Designing a minibinder for a PepSY-like protein

The target is a putative beta-lactamase-inhibitor-like PepSY-like domain-containing protein from Cytophagales.

Target sequence: MKKTLLLAALALLTFGAQAQMLKAAQVPAVVKATFKAQYPTVTTNTWEKEHGNYEAAFTMKGATMSALINPAGELVEKETDMAATRLPAAVRATLARDYKTYKVTEAATIVSATGATTYEAELSKAGKKHDVLFNENGTLAKK

Starting binder sequence: SLADIMMDILQRLYNAGRNRLLEILIRLFRRYVRRARRRGGSPESRAQTAAIDEIRRIFAARVKRRERRERR

Modelled complex:
């Protein structure tokens, strides 16, 4: 009886523990300060903990965005959703040439802390979805 | 406020992994927003509608991002 309850409790703890949205009170003050400094006009956002970092999701000018901030309050990465038609011309050329049987369903710009910019495209074929990263020049980006 | 209640409910469903329920609610909120905008209303009513629309957009993006991570 007690051993079964403990195993069930452990299973429940491991079940669904991947990505967790946080209330603002659970986010370090330095992280919230960095977010406010970067996006002073944003009044509404959600927080999620991701691999030891804090991710804010919000909207600006109709675009959905995210900002990844480490516990020390440093901006690690930011992502902006975009229309696939706004991807760099070189990326769109690669998609048309090498992925012509896929539909591009989503796109985003990703900027790292170093200022490196990559572009992500979500591709769909036969109901299956794939994610591919590109450099601005249209070559495949790592990771 | 309605926006605050919406935020709390959607966060709880997201953390429980209830993507199907989230998608249903997100569609219902989108429908609510469309109807509310057609009616018009006071500045306060329009601000609440805008807040609800923003929250549903954020959660729609969160669900999509989680599905993307799950494909990896």
């Amino acid at each position: 009886m007690k051993k079964t309850l403990l195993l069930a409790a452990l299973a429940l703890l491991t079940f669904g523990a991947q990505a967790q949205m946080l209330k603002a009170a659970q986010v370090p003050a330095v992280v919230k300060a960095t977010f406010k400094a970067q996006y002073p006009t944003v009044t509404t956002n959600t927080w999620e903990k991701e691999h030891g970092n804090y991710e804010a999701a919000f909207t600006m000018k109709g675009a959905t965005m995210s900002a990844l901030i480490n516990p020390a309050g440093e901006l690690v990465e930011k992502e902006t959703d975009m229309a696939a038609t706004r991807l760099p011309a070189a990326v769109r050329a690669t998609l048309a040439r090498d992925y012509k049987t896929y539909k591009v369903t989503e796109a985003a710009t990703i900027v790292s802390a170093t200022g490196a910019t990559t572009y992500e495209a979500e591709l769909s074929k036969a109901g299956k979805k794939h994610d591919v990263l590109f450099n601005e020049n249209g070559t495949l980006a790592k990771k | 406020s309605l926006a605050d209640i919406m935020m709390d409910i959607l966060q709880r469903l997201y953390n429980a992994g209830r993507n199907r329920l989230l998608e249903i609610l997100i569609r219902l909120f989108r429908r609510y927003v469309r109807r509310a905008r057609r009616r018009g209303g006071s500045p306060e009513s329009r601000a609440q509608t805008a807040a609800i629309d923003e929250i549903r957009r954020i959660f729609a993006a969160r669900v999509k991002r989680r599905e993307r991570r799950e494909r990896r």

All structures and outcomes here are computed predictions, untested by experiment.

Problem: The starting design is the first incumbent. How does a candidate with Glu54Leu and Arg69Lys, both in the binder's helix 3, compare?

Solution: It ranks worse. Glu54 hydrogen-bonds to target Thr59, and Arg69 forms salt bridges with target Glu48, Glu50 and Glu55. The candidate cannot be placed reliably, so any explanation is an inference: leucine cannot make that hydrogen bond, and lysine may span the acidic cluster less well.

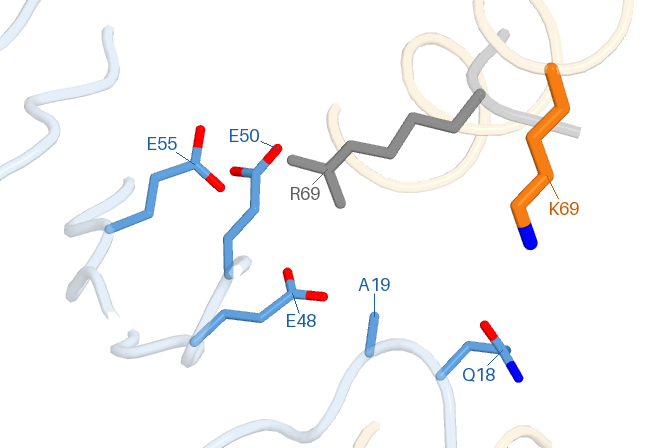
Arg69Lys overlaid on the incumbent's pose, with the old side chain gray, the new one orange, and target residues including Glu48, Glu50 and Glu55 blue. Each close-up shows one of several predicted models, with close polar atoms joined by dashes; some don't hold up in repeat predictions, and the text doesn't count them.

Problem: What follows from Met7Tyr in helix 1, Glu54Trp and Phe59Ile in helix 3, and Arg72His at the tail?

Solution: Computed binding goes down, and the pose is uncertain. In the incumbent, Met7 and Phe59 rest against target Thr46, Phe59 also meets target Met21, and Arg72 pairs with target Glu120. Reshaped packing, lost charge or the bulky tryptophan could each be responsible.

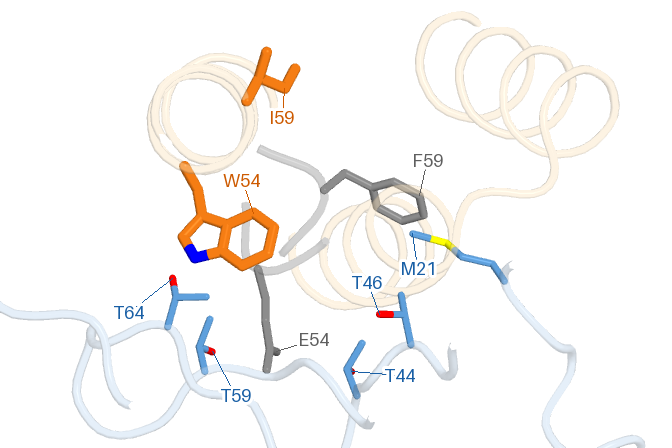
Glu54Trp and Phe59Ile overlaid near target Met21, Thr46 and Thr59.

Problem: How does Tyr14Arg in helix 1 fare with Arg57Glu, Ile58His and Arg71Gly in helix 3?

Solution: The combination is expected to hurt. Tyr14 hydrogen-bonds to target Glu48, Ile58 nestles among target Thr44, Thr46, Ala57 and Phe58, and Arg71 pairs with target Glu122 and Asp131. No dependable pose emerges, but polar histidine probably suits that patch poorly, and glycine cannot form salt bridges.

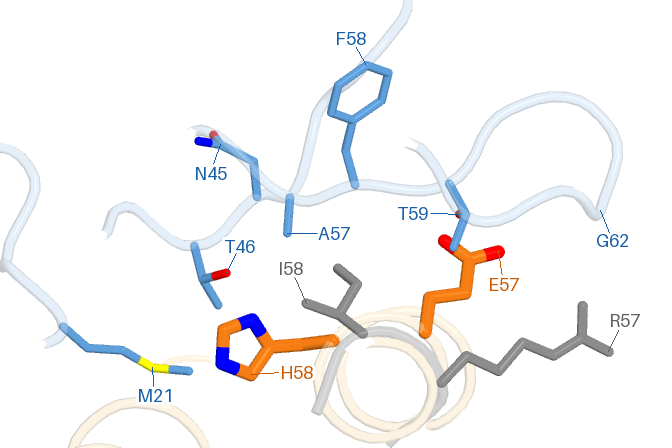
Ile58His and Arg57Glu overlaid near target Thr46, Phe58 and Thr59.

Problem: What do Glu54Leu, Ile55Val, Arg62Gln and Arg68Val do to helix 3's binding?

Solution: They are predicted to diminish it. Arg62 pairs with target Glu48 and Glu55, and Arg68 with target Glu79 and Glu120. The new contacts are unresolved, though neutral replacements plausibly reduce attraction to these acidic strands.

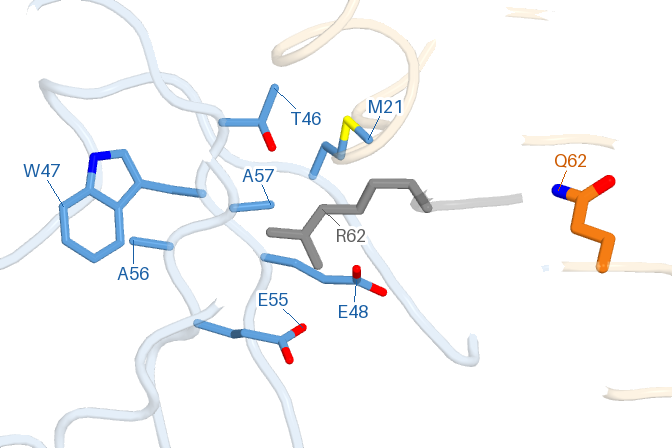
Arg62Gln overlaid near target Thr46, Glu48 and Glu55.

Problem: Where does a candidate with Asp8Gln, Glu54Ser, Ala61Gly and Arg65Glu rank?

Solution: It ranks worse, with no trustworthy placement. In helix 3, Ala61 touches target Thr64, while Arg65 bridges to target Glu55 and Glu79. Glutamate would likely repel those partners, and glycine may loosen the helix.

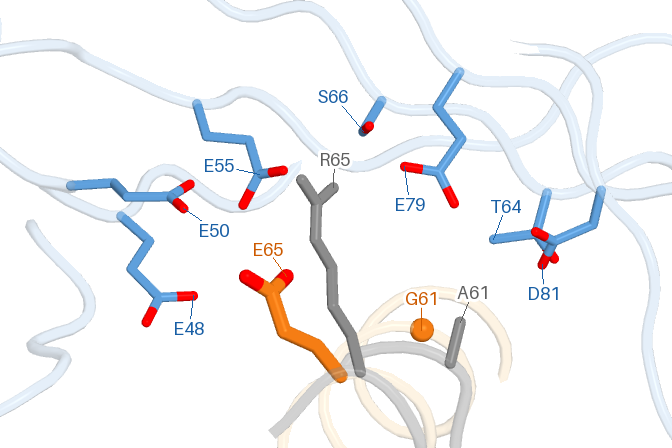
Arg65Glu and Ala61Gly overlaid near target Glu55, Thr64 and Glu79.

Problem: What happens with Asn15Phe in helix 1 and Arg71Lys in helix 3?

Solution: The candidate is expected to be a weaker binder, and its position is unclear. Asn15 hydrogen-bonds to the backbone of target Met21, which a phenylalanine side chain cannot do. Lysine keeps Arg71's charge but may not reproduce its hydrogen bond to the backbone of target Lys129.

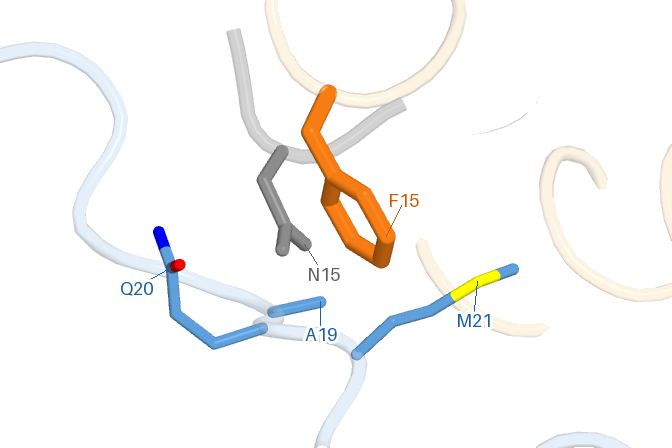
Asn15Phe overlaid near target Ala19, Gln20 and Met21.

Problem: How does binding respond to Asp8Asn, Arg62Glu and Arg65Glu?

Solution: Computed binding goes down. Asp8, in helix 1, only grazes target Lys23, whereas both arginines engage target Glu55 and its acidic neighbours. Charge repulsion is a reasonable guess, without a reliable structure to confirm it.

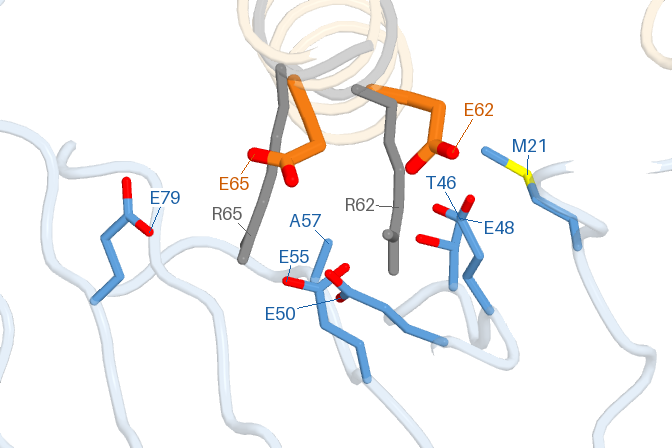
Arg62Glu and Arg65Glu overlaid near target Glu48, Glu55 and Glu79.

Problem: What is the effect of Arg62Val and Lys64Arg in helix 3?

Solution: The candidate ranks far better and becomes the incumbent. Val62 gives up arginine's salt bridges and hydrogen bonds but still touches target Met21. Where Lys64 hardly reaches target Glu106, Arg64 pairs with both it and target Asp81. The binder shifts, letting Arg57 hydrogen-bond to the backbone of target Gly62 and Arg65 reach target Asp81. The smaller valine may permit this repositioning, but neither edit is tested alone.

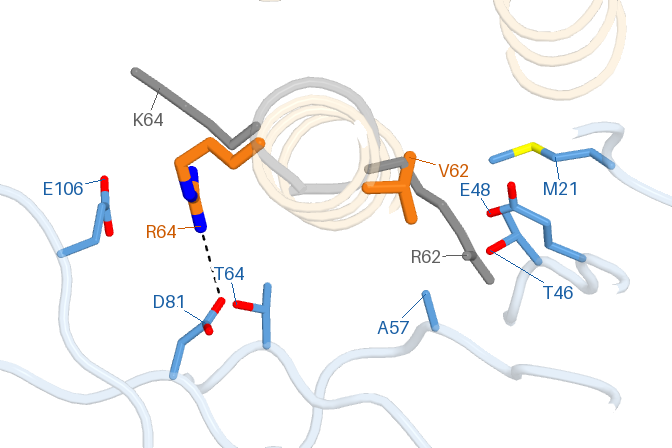
Arg62Val and Lys64Arg with target Met21, Asp81 and Glu106.

Problem: How do Met7Phe, Asp8Glu and Gln11Phe in helix 1 fare alongside Gln48Asp in helix 3?

Solution: They are predicted to boost binding, and all are carried forward. Phe7 extends methionine's contact with target Thr46 to Thr44 and Asn45. Phe11 covers target Leu22 and Lys23 as well as Met21, and the longer Glu8 gains a salt bridge to that lysine. Binder Asp48 makes no lasting contact. Broader coverage of the target apparently outweighs the packing lost between Asn15 and target Gln20 and between Val62 and target Met21.

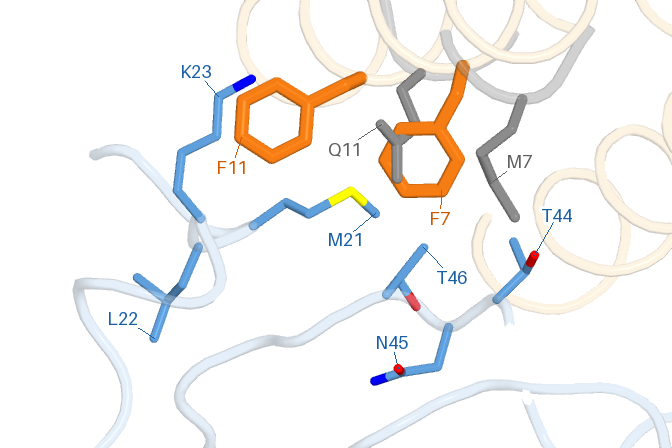
Gln11Phe and Met7Phe with target Met21, Lys23, Thr44 and Thr46.

Problem: What comes of Tyr14Asn, Glu54Tyr, Ile58Asn and Arg64Asp?

Solution: Computed binding goes down sharply, leaving no credible pose. The asparagines probably sacrifice Tyr14's packing against target Met21 and Ile58's against target Ala57 and Phe58. Asp64 would face like charges at target Asp81 and Glu106.

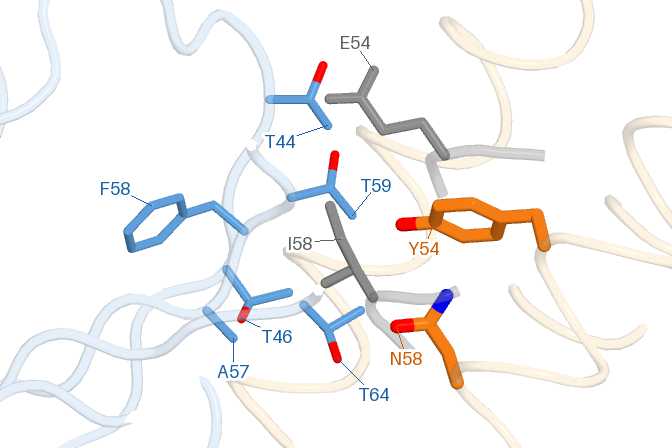
Ile58Asn and Glu54Tyr overlaid near target Thr46, Phe58 and Thr59.

Problem: How does a candidate with Glu54Thr, Arg69Lys and Arg71Glu in helix 3 compare?

Solution: It is expected to be a much weaker binder, and its contacts cannot be assigned. Reversing Arg71's charge likely turns attraction to target Glu122 and Asp131 into repulsion. The other edits may disturb bonds to target Thr59 and around target Glu50.

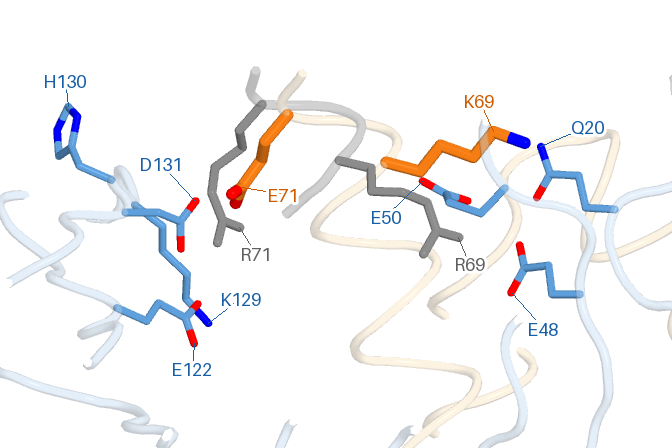
Arg69Lys and Arg71Glu overlaid near target Glu50, Glu122 and Asp131.

Problem: What do Phe59Trp and Arg64Asn in helix 3 change?

Solution: They are expected to hurt greatly. Trp59 retains phenylalanine's contacts with target Met21 and Thr46, but Asn64 loses the salt bridges to target Asp81 and Glu106. Added packing by binder Asn15, Ile58 and Val62 does not compensate. The lost charge is the likelier cause, although tryptophan's bulk may contribute.

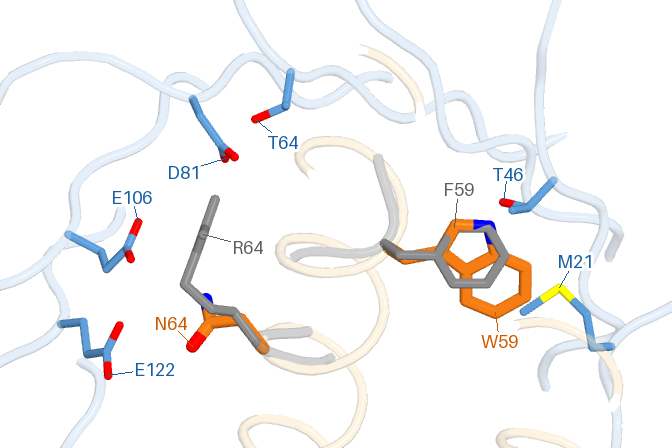
Arg64Asn and Phe59Trp with target Met21, Thr46, Asp81 and Glu106.

Problem: Where do Ile58Gly and Arg68Asn, also in helix 3, leave the candidate?

Solution: It ranks far worse and has no well-defined placement. Glycine removes the side chain lying against target Thr44, Thr46, Ala57 and Phe58, and may destabilize the helix. Asparagine cannot replace Arg68's salt bridges to target Glu79 and Glu120.

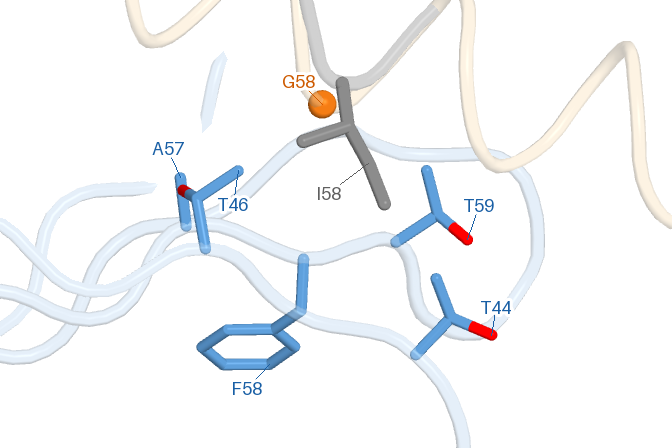
Ile58Gly overlaid near target Thr44, Thr46, Ala57 and Phe58.

Problem: What results from the neighbouring edits Arg65Gln and Arg66Lys?

Solution: They are predicted to diminish binding substantially. Arg65 pairs with target Glu79 and Asp81, while Arg66 has no persistent partner. Neutralizing position 65 is therefore the main suspect, though the new pose is uncertain.

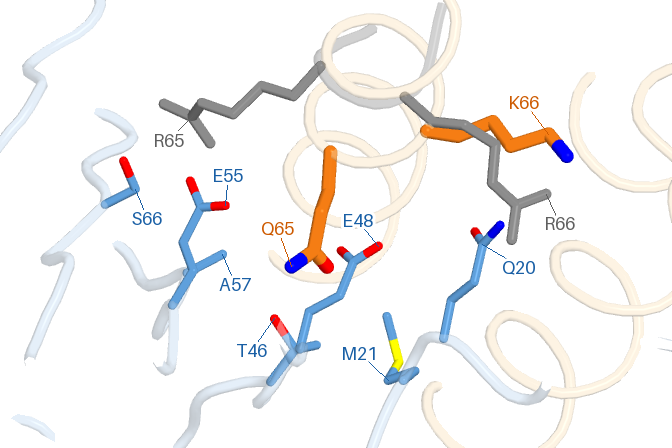
Arg65Gln and Arg66Lys overlaid near target Glu48, Glu55 and Ser66.

Problem: How do Arg57Glu in helix 3 and Arg72Glu at the tail fare?

Solution: Computed binding goes down steeply, with no reliable arrangement. Arg57 hydrogen-bonds to the backbone of target Gly62, and Arg72 pairs with target Glu120. Glutamate can fill neither role and presumably lessens attraction to this acidic face.

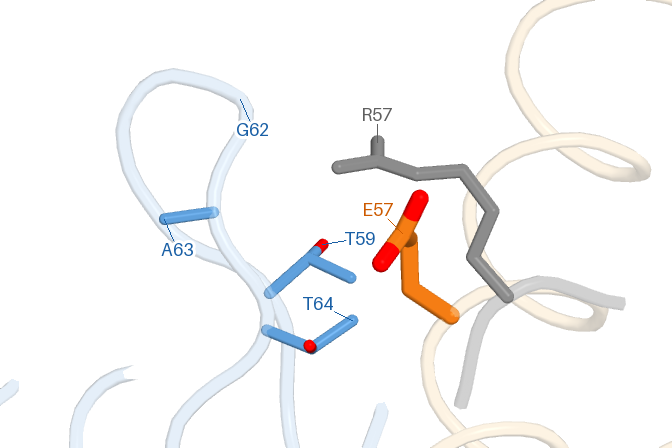
Arg57Glu overlaid near target Thr59, Gly62 and Thr64.

Problem: What happens with Phe7Leu, Phe59Asp, Val62Gly and Arg71Lys?

Solution: The candidate ranks far worse. Phe7 and Phe59 converge from helices 1 and 3 on target Thr46, which Val62 only brushes. The new geometry is unresolved, but shrinking this nonpolar cluster and adding a charge probably disrupts it. Lys71 may also pair less well with target Glu122 and Asp131.

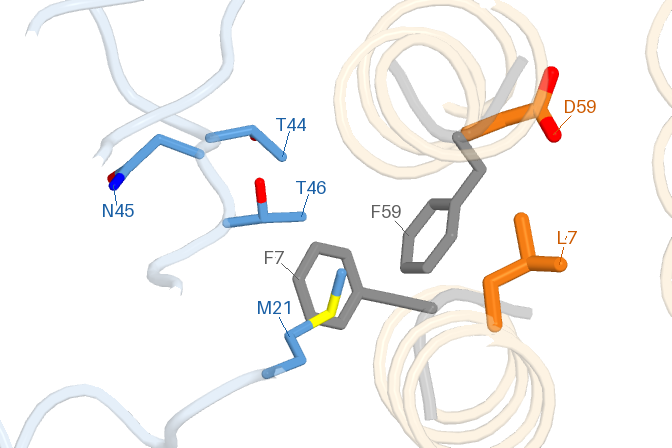
Phe7Leu and Phe59Asp overlaid near target Met21, Asn45 and Thr46.

Problem: How does Phe11Met in helix 1 perform with Ala50Glu and Arg64Lys in helix 3?

Solution: The candidate is expected to be a weaker binder. Met11 keeps contact with target Met21 and Lys23 but loses Leu22, and Lys64 pairs with target Glu106 but not Asp81. Binder position 50 stays unengaged, while Arg68 stops packing against target Glu120. The broader aromatic and guanidinium groups seem to reach more of the surface.

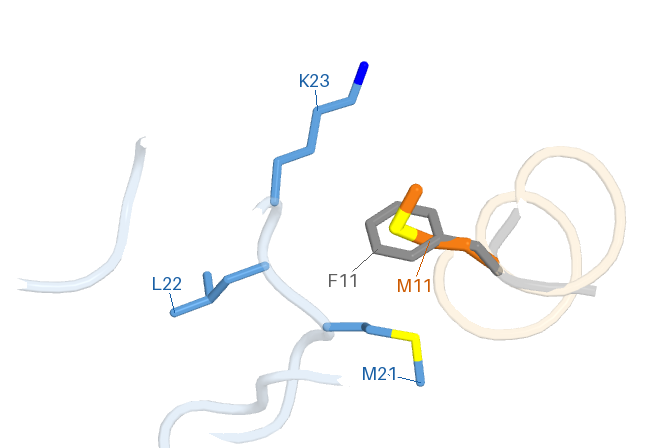
Phe11Met with target Met21, Leu22 and Lys23.

Problem: What follows from Ile24Arg in helix 2 with Val63Leu and Arg66Lys in helix 3?

Solution: These edits are expected to help, and the candidate becomes the incumbent. None of these positions holds a stable contact with the target before or after, so contacts do not explain the gain. Arg66Lys is tolerated here, which supports Arg65Gln as the cause of their earlier joint result.

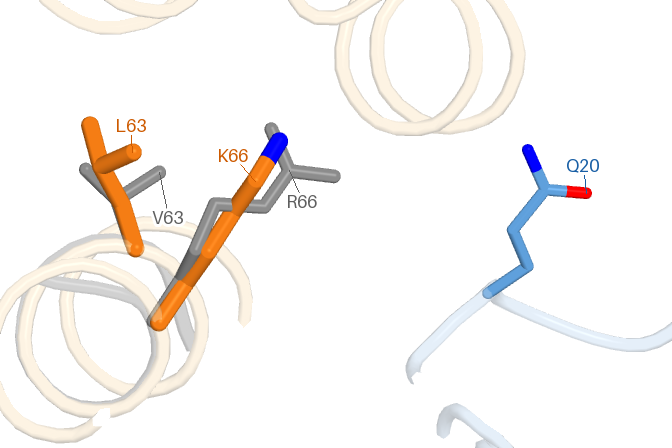
Arg66Lys and Val63Leu with target Gln20.

Problem: What is the effect of Phe7Ala, Arg57Tyr, Arg69Phe and Arg72Lys?

Solution: They are predicted to diminish binding greatly, and no convincing pose appears. Likely costs are Phe7's packing against target Thr44, Asn45 and Thr46, Arg57's bond to target Gly62, and Arg69's salt bridges to target Glu48, Glu50 and Glu55. Arg72 has no regular partner in this incumbent.

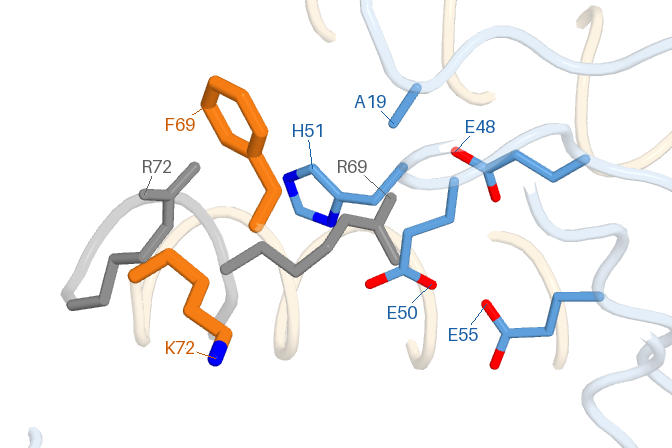
Arg69Phe and Arg72Lys overlaid near target Glu48, Glu50 and Glu55.

The best design overall carries Met7Phe, Asp8Glu, Gln11Phe, Ile24Arg, Gln48Asp, Arg62Val, Val63Leu, Lys64Arg and Arg66Lys. It ranks far better than the start, and its interface is confidently predicted.

Final sequence: SLADIMFEILFRLYNAGRNRLLERLIRLFRRYVRRARRRGGSPESRADTAAIDEIRRIFAAVLRRKERRERR

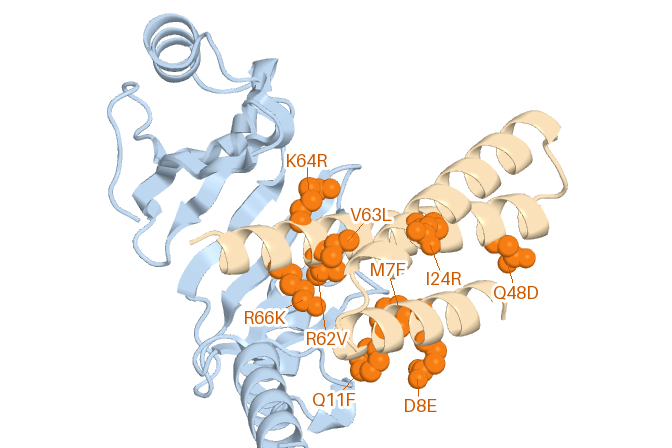
The final complex, with the target pale blue, the binder pale orange and side chains that differ from the start as orange spheres.

The predictions favor arginines along helix 3, facing the target's acidic strands: binder position 64 against target Asp81 and Glu106, 65 against Glu55, Glu79 and Asp81, 68 against Glu79 and Glu120, 69 against Glu48, Glu50 and Glu55, and 71 against Glu122 and Asp131. Position 62 is an exception, where compact valine is favored in combination with Arg64.

They also favor nonpolar packing around target Met21 and Thr46, supplied by binder Phe7, Phe11, Ile58 and Phe59. Polar side chains border this patch, with binder Glu8, Tyr14 and Glu54 meeting target Lys23, Glu48 and Thr59 respectively, and binder Asn15 and Arg57 bonding to the target's backbone.

The changes to avoid are acidic or neutral replacements for the arginines that engage the target, lysine at binder positions 64, 69 or 71, and small or polar residues in the nonpolar patch. Because every candidate combines edits, each single-position preference remains an inference.